User: The target is P2X purinoceptor 7-like, from Zophobas morio.

Target sequence: MEGVCPYSFEPRYSQTNLEKKNPGDIDKFKGRTGNLLWCSCGFCVQMQTDMESICCNDFEQICTVMGSCDCITLHSSFEKVVLNIDTLTAARYHLLLHASSYEKERLKETTNNLWRHIAYKQFVYWINGWVPLGKHNRKIIPSCVIQKIREEYPEADNNYTGFIPTQGEDANYFD

Starting minibinder: NNEEEEEELLEEYLFATTGYKILVAFFLLEGKITEDEAQILYFAYDSLKKYFEEKGVDPELVEEFEEYFLSIKSLIESQ

Predicted structure:
């Protein structure tokens, strides 16, 4: 579901001409897999990668919308904006108005995979003030939000793809 | 190319304002816009207005969207 529009990965670690490592944003979530010590909202879940192991409290942009709530998923608008099937249906029609013929074919199926993808977009739009995000601007979603979306729109056999980033590129986080 | 940039900007404007109007219509399905829904709409309007002004959207289009928003705000305040 997080991989509805997956990006291909380009392996970089077996090259003989080593790239210069940049310890910046990649390192700030290091060591988060295997525990929840980094969660301050109380609603995060363990993720498969450090990159995905993020809390809504990690980002000022999300905290601004969250106000005094302990978690963005407890915000009074969260369910209506992100989870409500009627809202997601309206969002689906909005996407269809601007879709290419290829995108229209992809939007025909009304599976839980589609609803999770649309919920994803709804969350990002909400936090970003409904400003257009442009192409290839895919944000990594906090694990607390991911869990709520997966609970509402589960995948059969619980087989979720997760976020598949371009290897070695900057992560596209909030902030 | 300025013509391509103007077309892309117009498309962004239409996409965003159409999405906004659909959201308003959807919130009104229950007969009234709740306080929580109003806060979503106020936040979105403020963000979109700033974005459109920064990007250089035609002032007539920005004014047109503002007039629409003010009509929705008036509706919310009168509920």
């Amino acid at each position: 579901m997080e991989g509805v529009c997956p990006y291909s990965f380009e392996p970089r670690y077996s090259q003989t001409n080593l790239e210069k490592k940049n310890p910046g944003d990649i390192d700030k979530f290091k060591g988060r897999t295997g525990n929840l010590l980094w969660c301050s909202c109380g609603f995060c879940v363990q993720m498969q990668t450090d990159m995905e192991s993020i809390c809504c409290n990690d980002f000022e942009q999300i905290c601004t919308v969250m106000g005094s709530c302990d978690c963005i998923t407890l915000h009074s608008s969260f369910e209506k904006v992100v989870l409500n099937i009627d809202t997601l249906t309206a969002a689906r029609y909005h996407l269809l108005l601007h879709a290419s013929s290829y995108e229209k074919e992809r939007l025909k199926e009304t599976t839980n995979n589609l609803w999770r993808h649309i919920a994803y977009k709804q969350f990002v739009y909400w936090i970003n003030g409904w400003v257009p995000l442009g192409k290839h601007n895919r944000k990594i979603i906090p694990s607390c939000v991911i869990q709520k979306i997966r609970e509402e729109y589960p995948e059969a056999d619980n087989n979720y793809t997760g976020f598949i980033p371009t290897q070695g590129e900057d992560a596209n986080y909030f902030d | 190319n300025n013509e391509e940039e103007e077309e892309e900007l117009l498309e962004e404007y239409l996409f965003a304002t159409t999405g906004y109007k659909i959201l308003v219509a959807f919130f009104l399905l229950e007969g009234k816009i709740t306080e929580d829904e109003a806060q979503i709409l106020y936040f979105a309007y403020d963000s979109l207005k700033k974005y459109f002004e920064e990007k250089g959207v035609d002032p007539e289009l920005v004014e047109e969207f503002e007039e629409y928003f003010l009509s929705i705000k008036s509706l919310i305040e009168s509920q």

All structures here are computed, and each change's effect is inferred from them rather than measured.

What does A16S+E37D+I40M do to the binder?

Advisor: It is predicted to impair binding severely. Originally, binder Ala16 touches target Pro132, Glu37 forms a salt bridge with target Lys80, and Ile40 rests against target Ser77, Val81 and Trp130. The mutant has no reliable placement, so no single replacement can be blamed. The starting sequence remains the working design.

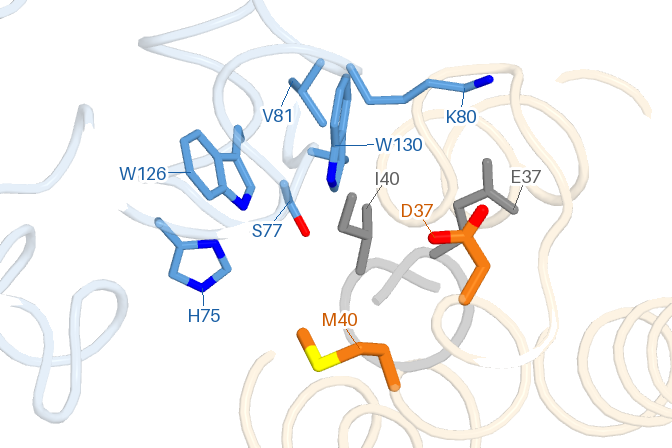
I40M and E37D, overlaid on the earlier pose near target Lys80, Val81 and Trp130, with old side chains gray, new ones orange and target residues blue. Dashes in these pictures mark polar contacts in a single prediction; the description keeps to bonds found in a majority of the models.

User: What about E30D+E35K+D36E?

Advisor: That is a predicted gain, and it becomes the working design. The contacts don't explain it: on helix 1, Asp30 lacks Glu30's salt bridge to target Lys80, and on helix 2, Glu36 only grazes target Ser76 and Ser77, whereas Asp36 hydrogen-bonds to Ser76. Position 35 has no lasting contact either way.

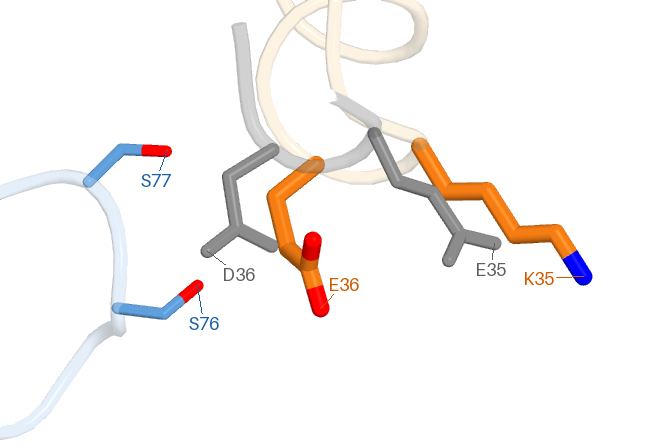
D36E and E35K, with target Ser76 and Ser77.

User: And I40Q+L48V?

Advisor: The predicted effect is strongly negative, with no dependable pose. In the working design's second helix, Ile40 lies against target Trp126, and Leu48 against target Trp130 and Val131. A polar amide or a shorter side chain could each weaken this hydrophobic packing.

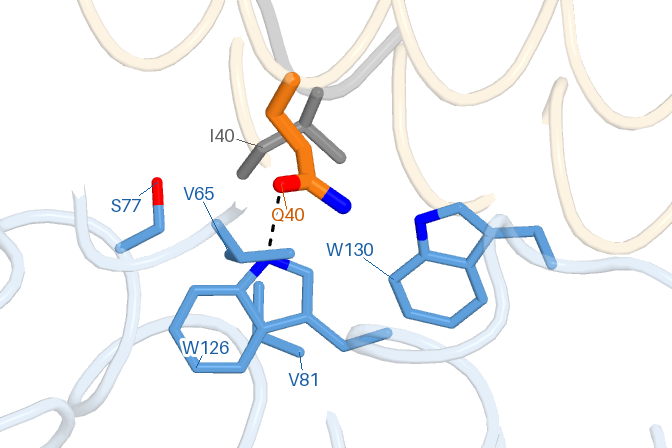
I40Q, with target Val81, Trp126 and Trp130.

User: How does E11F+F15V fare?

Advisor: It is expected to hurt badly, and its placement is uncertain. Binder Glu11 has no stable contact, but Phe15, on helix 1, meets target His94 and His98 and makes a backbone hydrogen bond to His94. Valine probably cannot fill the ring's space, though Phe11 may also contribute.

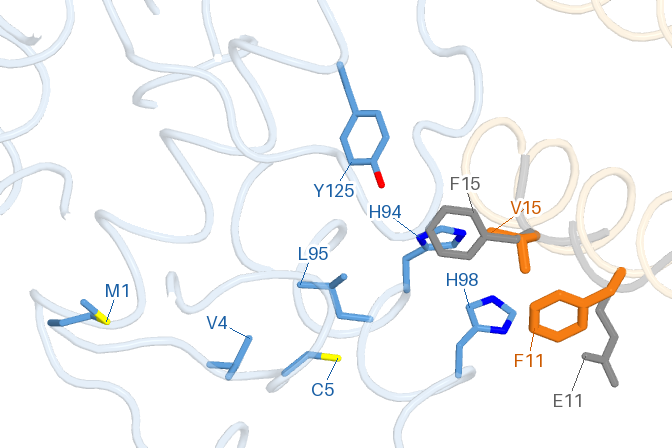
F15V and E11F, with target His94, Leu95, His98 and Tyr125.

User: What happens with F26I+L48V?

Advisor: Binding is predicted to improve greatly, and both replacements enter the working design. On helix 1, Phe26 contacts target Asp86 and Thr87, whereas Ile26 contacts Thr87 and Ala90. Val48 keeps leucine's partners, target Trp130 and Val131. Binder Phe27 gains target Val81, Phe52 gains target Pro132, and Asp30 now forms a salt bridge with target Lys80.

The smaller side chains may let the helices settle more snugly, though neither earns the credit alone. Valine's tolerance here points to I40Q as the likelier problem in I40Q+L48V.

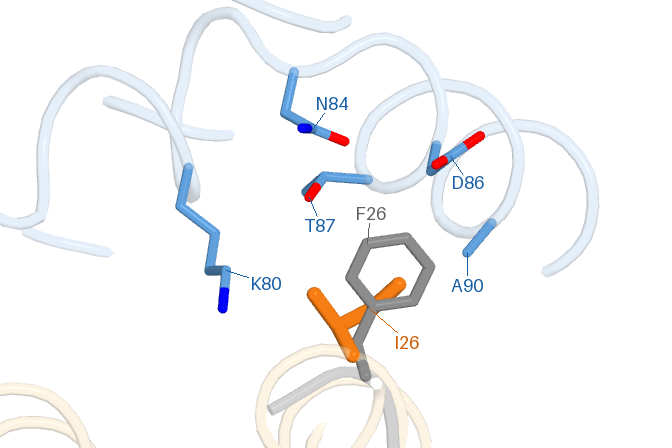
F26I, with target Asp86, Thr87 and Ala90.

User: What does E8D+I22Q do?

Advisor: It brings a predicted loss. Binder position 8 stays out of steady contact, and Gln22 touches target His94 just as Ile22 does. However, binder Phe15 loses target Leu95, and Phe52 loses target Pro132. Glutamine may make a poorer surface for the histidine ring.

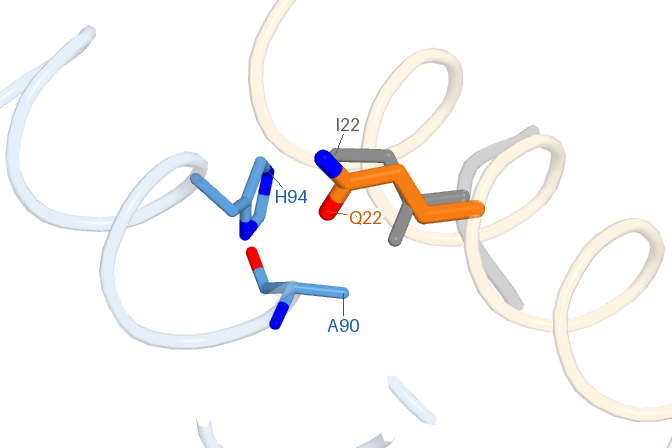
I22Q, with target Ala90 and His94.

User: And F15Y+L23A?

Advisor: This pair is predicted to impair binding sharply, leaving no trustworthy pose. Binder Phe15 sits among target His94, Leu95, His98 and Tyr125, where an added hydroxyl may fit poorly. Alanine would also remove most of the side chain that binder Leu23 lays against target Trp130.

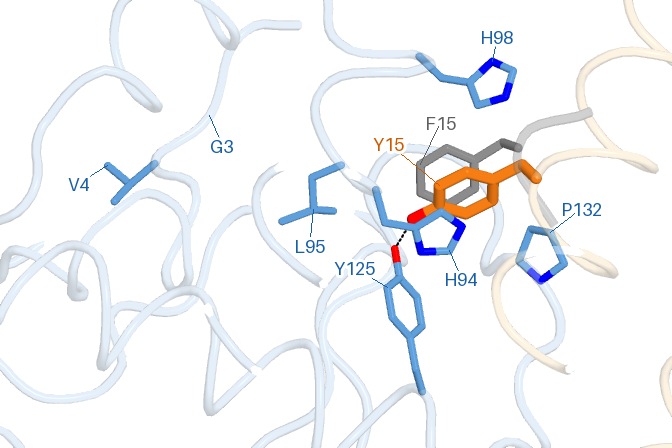
F15Y, with target His94, Leu95, His98 and Tyr125.

User: What about E11L+F43Y?

Advisor: The predicted loss is large. Binder position 11 still has no consistent partner. On helix 2, Phe43 lies against target Asn128 and Gly129, while Tyr43 touches Val65 and Gly129 and hydrogen-bonds to the Ile127 backbone. These contacts offer no clear reason for the drop.

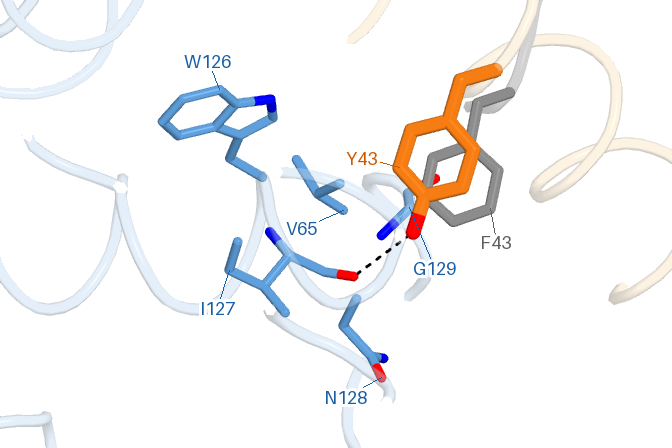
F43Y, with target Val65, Ile127, Asn128 and Gly129.

User: How does F43L+A44M compare?

Advisor: It is expected to hurt considerably. Binder Leu43 loses phenylalanine's hold on the target loop. Met44 keeps alanine's contact with target Trp130 and adds Tyr125, and binder Ile40 gains target Val81. On helix 1, though, Phe15 loses target Leu95 and Tyr125, and Thr18 loses target His94. The longer methionine may be nudging that helix away.

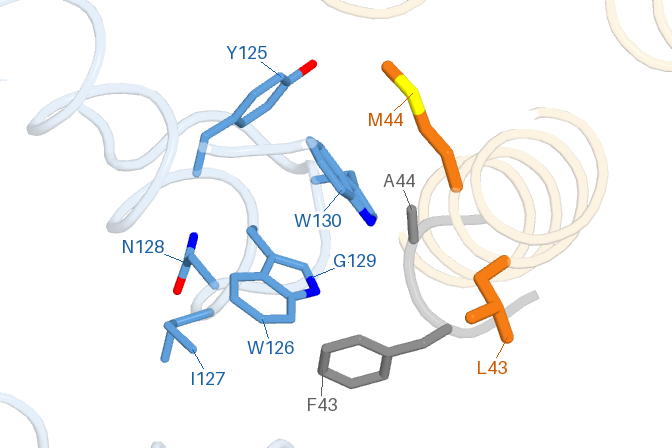
A44M and F43L, with target Tyr125, Gly129 and Trp130.

User: What comes of E8A+F15Y+F43L?

Advisor: A steep predicted loss. Binder Tyr15 retains target His94 and His98 but trades Leu95 and Tyr125 for Pro132. Leu43 again has no stable partner, nor does Ala8. Binder Glu12, Ile40 and Val48 lose target Pro132, Trp126 and Trp130, respectively. Changing both phenylalanines may disturb the seating of both helices.

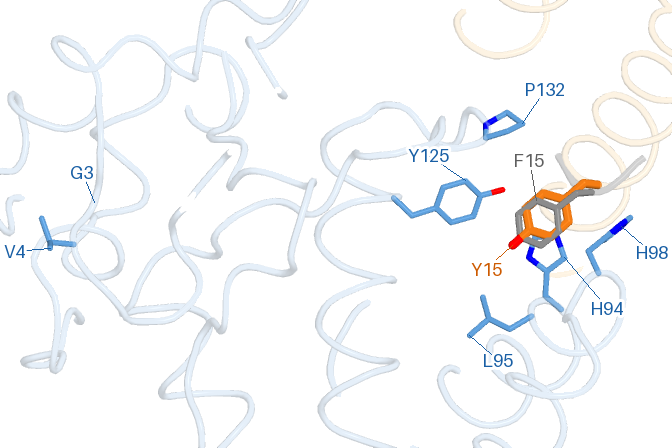
F15Y, with target His94, His98, Tyr125 and Pro132.

User: And K35E+F43R+V48S?

Advisor: The effect on binding is predicted to be very negative. Binder Arg43 exchanges phenylalanine's packing for hydrogen bonds to the backbone of target Trp126 and Ile127. Ser48 merely brushes the loop that valine rests on, binder Phe52 loses target Pro132, and position 35 remains uninvolved. The polar bonds apparently cannot make up for the lost hydrophobic contact.

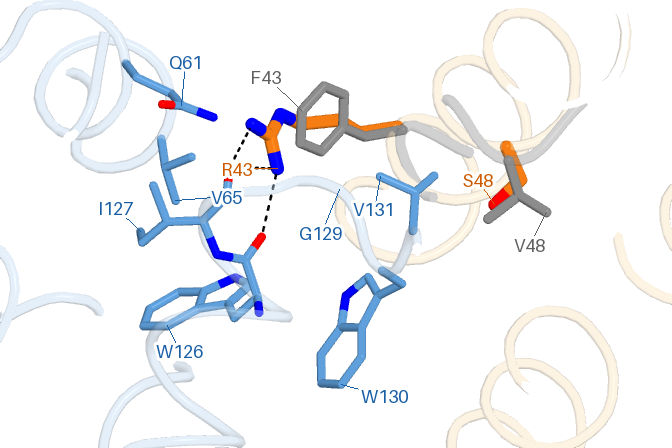
F43R and V48S, with target Trp126, Ile127, Trp130 and Val131.

User: What does E12Q+F52Q do?

Advisor: It is predicted to impair binding heavily. Binder Gln12 keeps glutamate's contact with target Pro132, but Gln52 loses phenylalanine's. Binder Ala16 also loses Pro132, and Val48 loses target Trp130, although Ile40 and Phe43 pick up target Ser77 and Val65, respectively. Aromatic rings pair well with proline, so F52Q is the likelier cause.

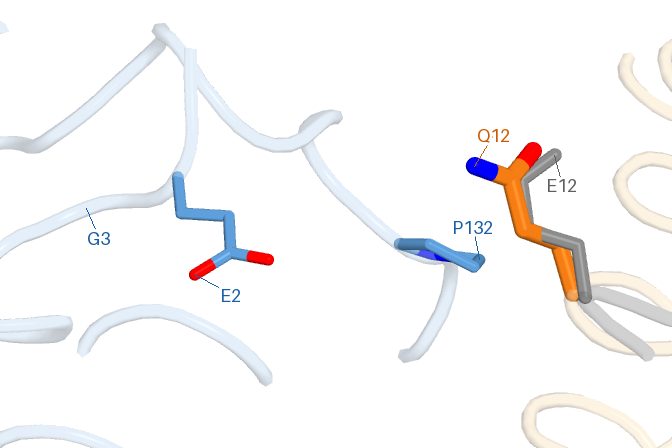
E12Q, with target Glu2, Gly3 and Pro132.

User: What about G19Q+E37N?

Advisor: This mutant is expected to help, and it becomes the working design. On helix 1, Gly19 offers only a backbone hydrogen bond to target His94, whereas Gln19 lies against His94, Tyr125 and Trp130, plausibly filling a gap among their rings. Binder Asn37 swaps glutamate's salt bridge to target Lys80 for a hydrogen bond to Ser77, and binder Glu36 gains target His75. Either replacement, or both, could be responsible.

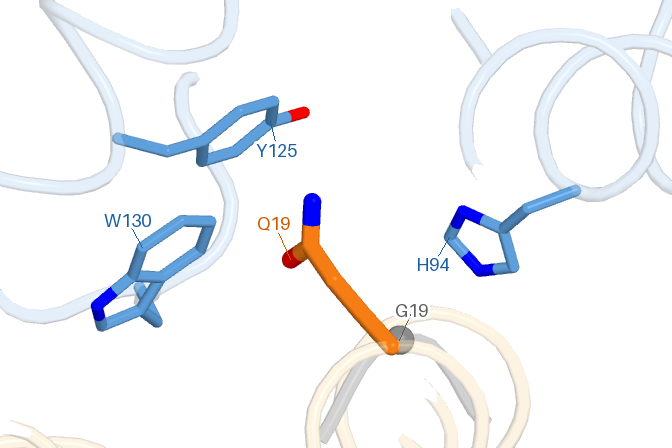
G19Q, with target His94, Tyr125 and Trp130.

User: How does I26Q+Y51R+F52W fare?

Advisor: It gives a major predicted loss and no well-defined pose. In the working design, Ile26 touches target Lys80, Thr87 and Ala90, Tyr51 covers target Val131 and Pro132, and Phe52 also meets Pro132. Added polarity, charge or bulk could spoil these fits, but the effects cannot be separated.

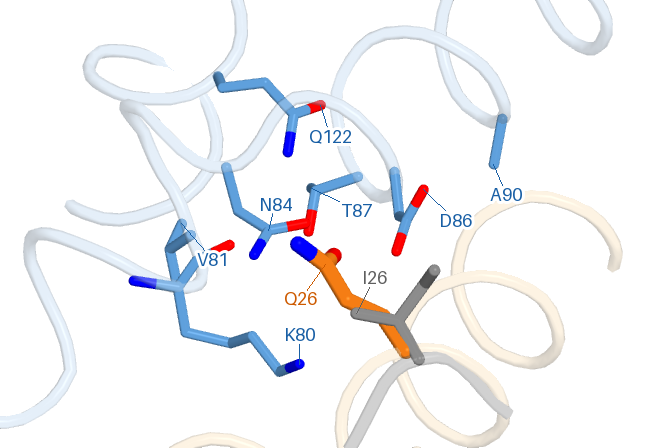
I26Q, overlaid on the earlier pose near target Lys80, Thr87 and Ala90.

User: And I22R+D30Y?

Advisor: The predicted effect is negative. Binder Arg22 keeps isoleucine's contact with target His94, while Tyr30 gives up the salt bridge to target Lys80 for a hydrogen bond to Asp86. Binder Ile26 and Leu29 also reach Asp86, and Gln19 hydrogen-bonds to the target Trp130 backbone. These additions may not offset the lost charge pair or a more polar position 22.

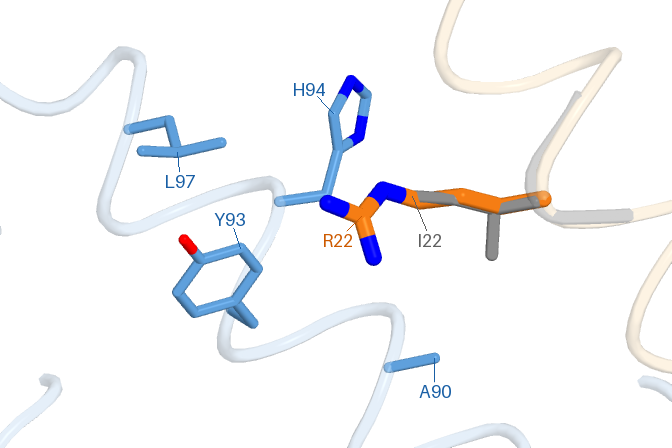
I22R, with target Ala90, Tyr93, His94 and Leu97.

User: What happens with L23Q+I40M?

Advisor: It is expected to hurt substantially. Binder Gln23 keeps leucine's contact with target Trp130 and adds a hydrogen bond to Gln122. Met40 keeps target Trp126 and Trp130 and adds Val81, while binder Ser47 loses target Gly129. The contacts leave so large a drop unexplained, though burying an amide or restraining flexible methionine could be costly.

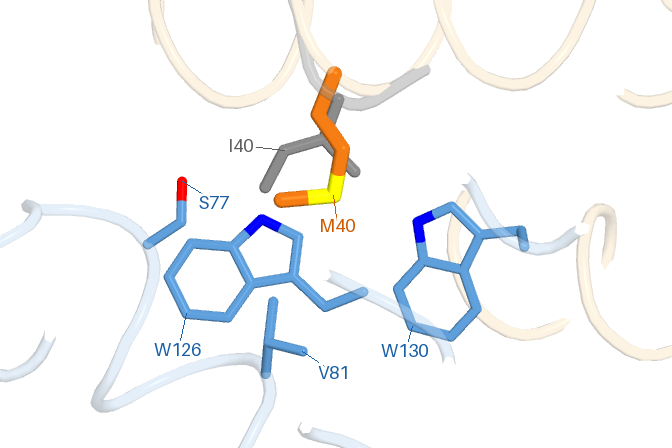
I40M, with target Val81, Trp126 and Trp130.

User: Which design is best overall, and what does this target want?

Advisor: The best carries E30D+E35K+D36E, F26I+L48V and G19Q+E37N, giving a large predicted gain over the start and a confidently modelled interface.

Final sequence: NNEEEEEELLEEYLFATTQYKILVAIFLLDGKITKENAQILYFAYDSVKKYFEEKGVDPELVEEFEEYFLSIKSLIESQ

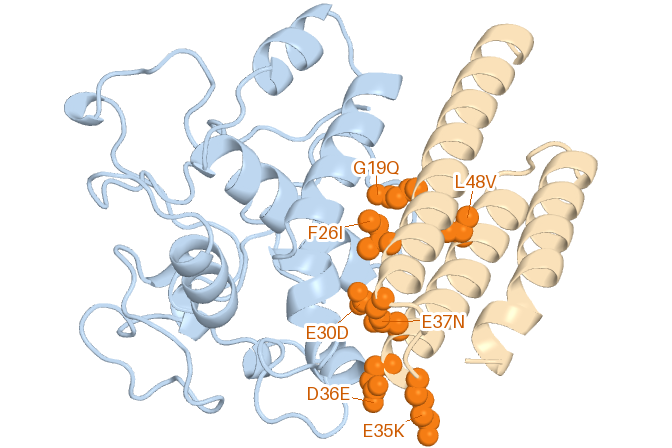
The final complex, with the target pale blue, the binder pale orange and side chains that differ from the start as orange spheres.

The predictions favor hydrophobic cover for the target's Gly129 to Pro132 loop and nearby Trp126: binder Leu23, Ile40, a small Ala44 and Val48 around Trp130, Phe43 at Gly129, and aromatic Tyr51 and Phe52 at Pro132. Around target His94, they favor binder Phe15, Ile22 and the longer reach of Gln19. Toward the other end, they favor a compact binder Ile26 against target Thr87 and Ala90, an acidic residue at 30 near target Lys80, and Asn37 bonding to target Ser77.

They disfavor replacing binder Phe15 or Phe43, even with tyrosine, enlarging Ala44, placing methionine at 40, or making the hydrophobic positions polar, even when that adds a hydrogen bond. Because every mutant combines replacements, each preference at a single position remains an inference.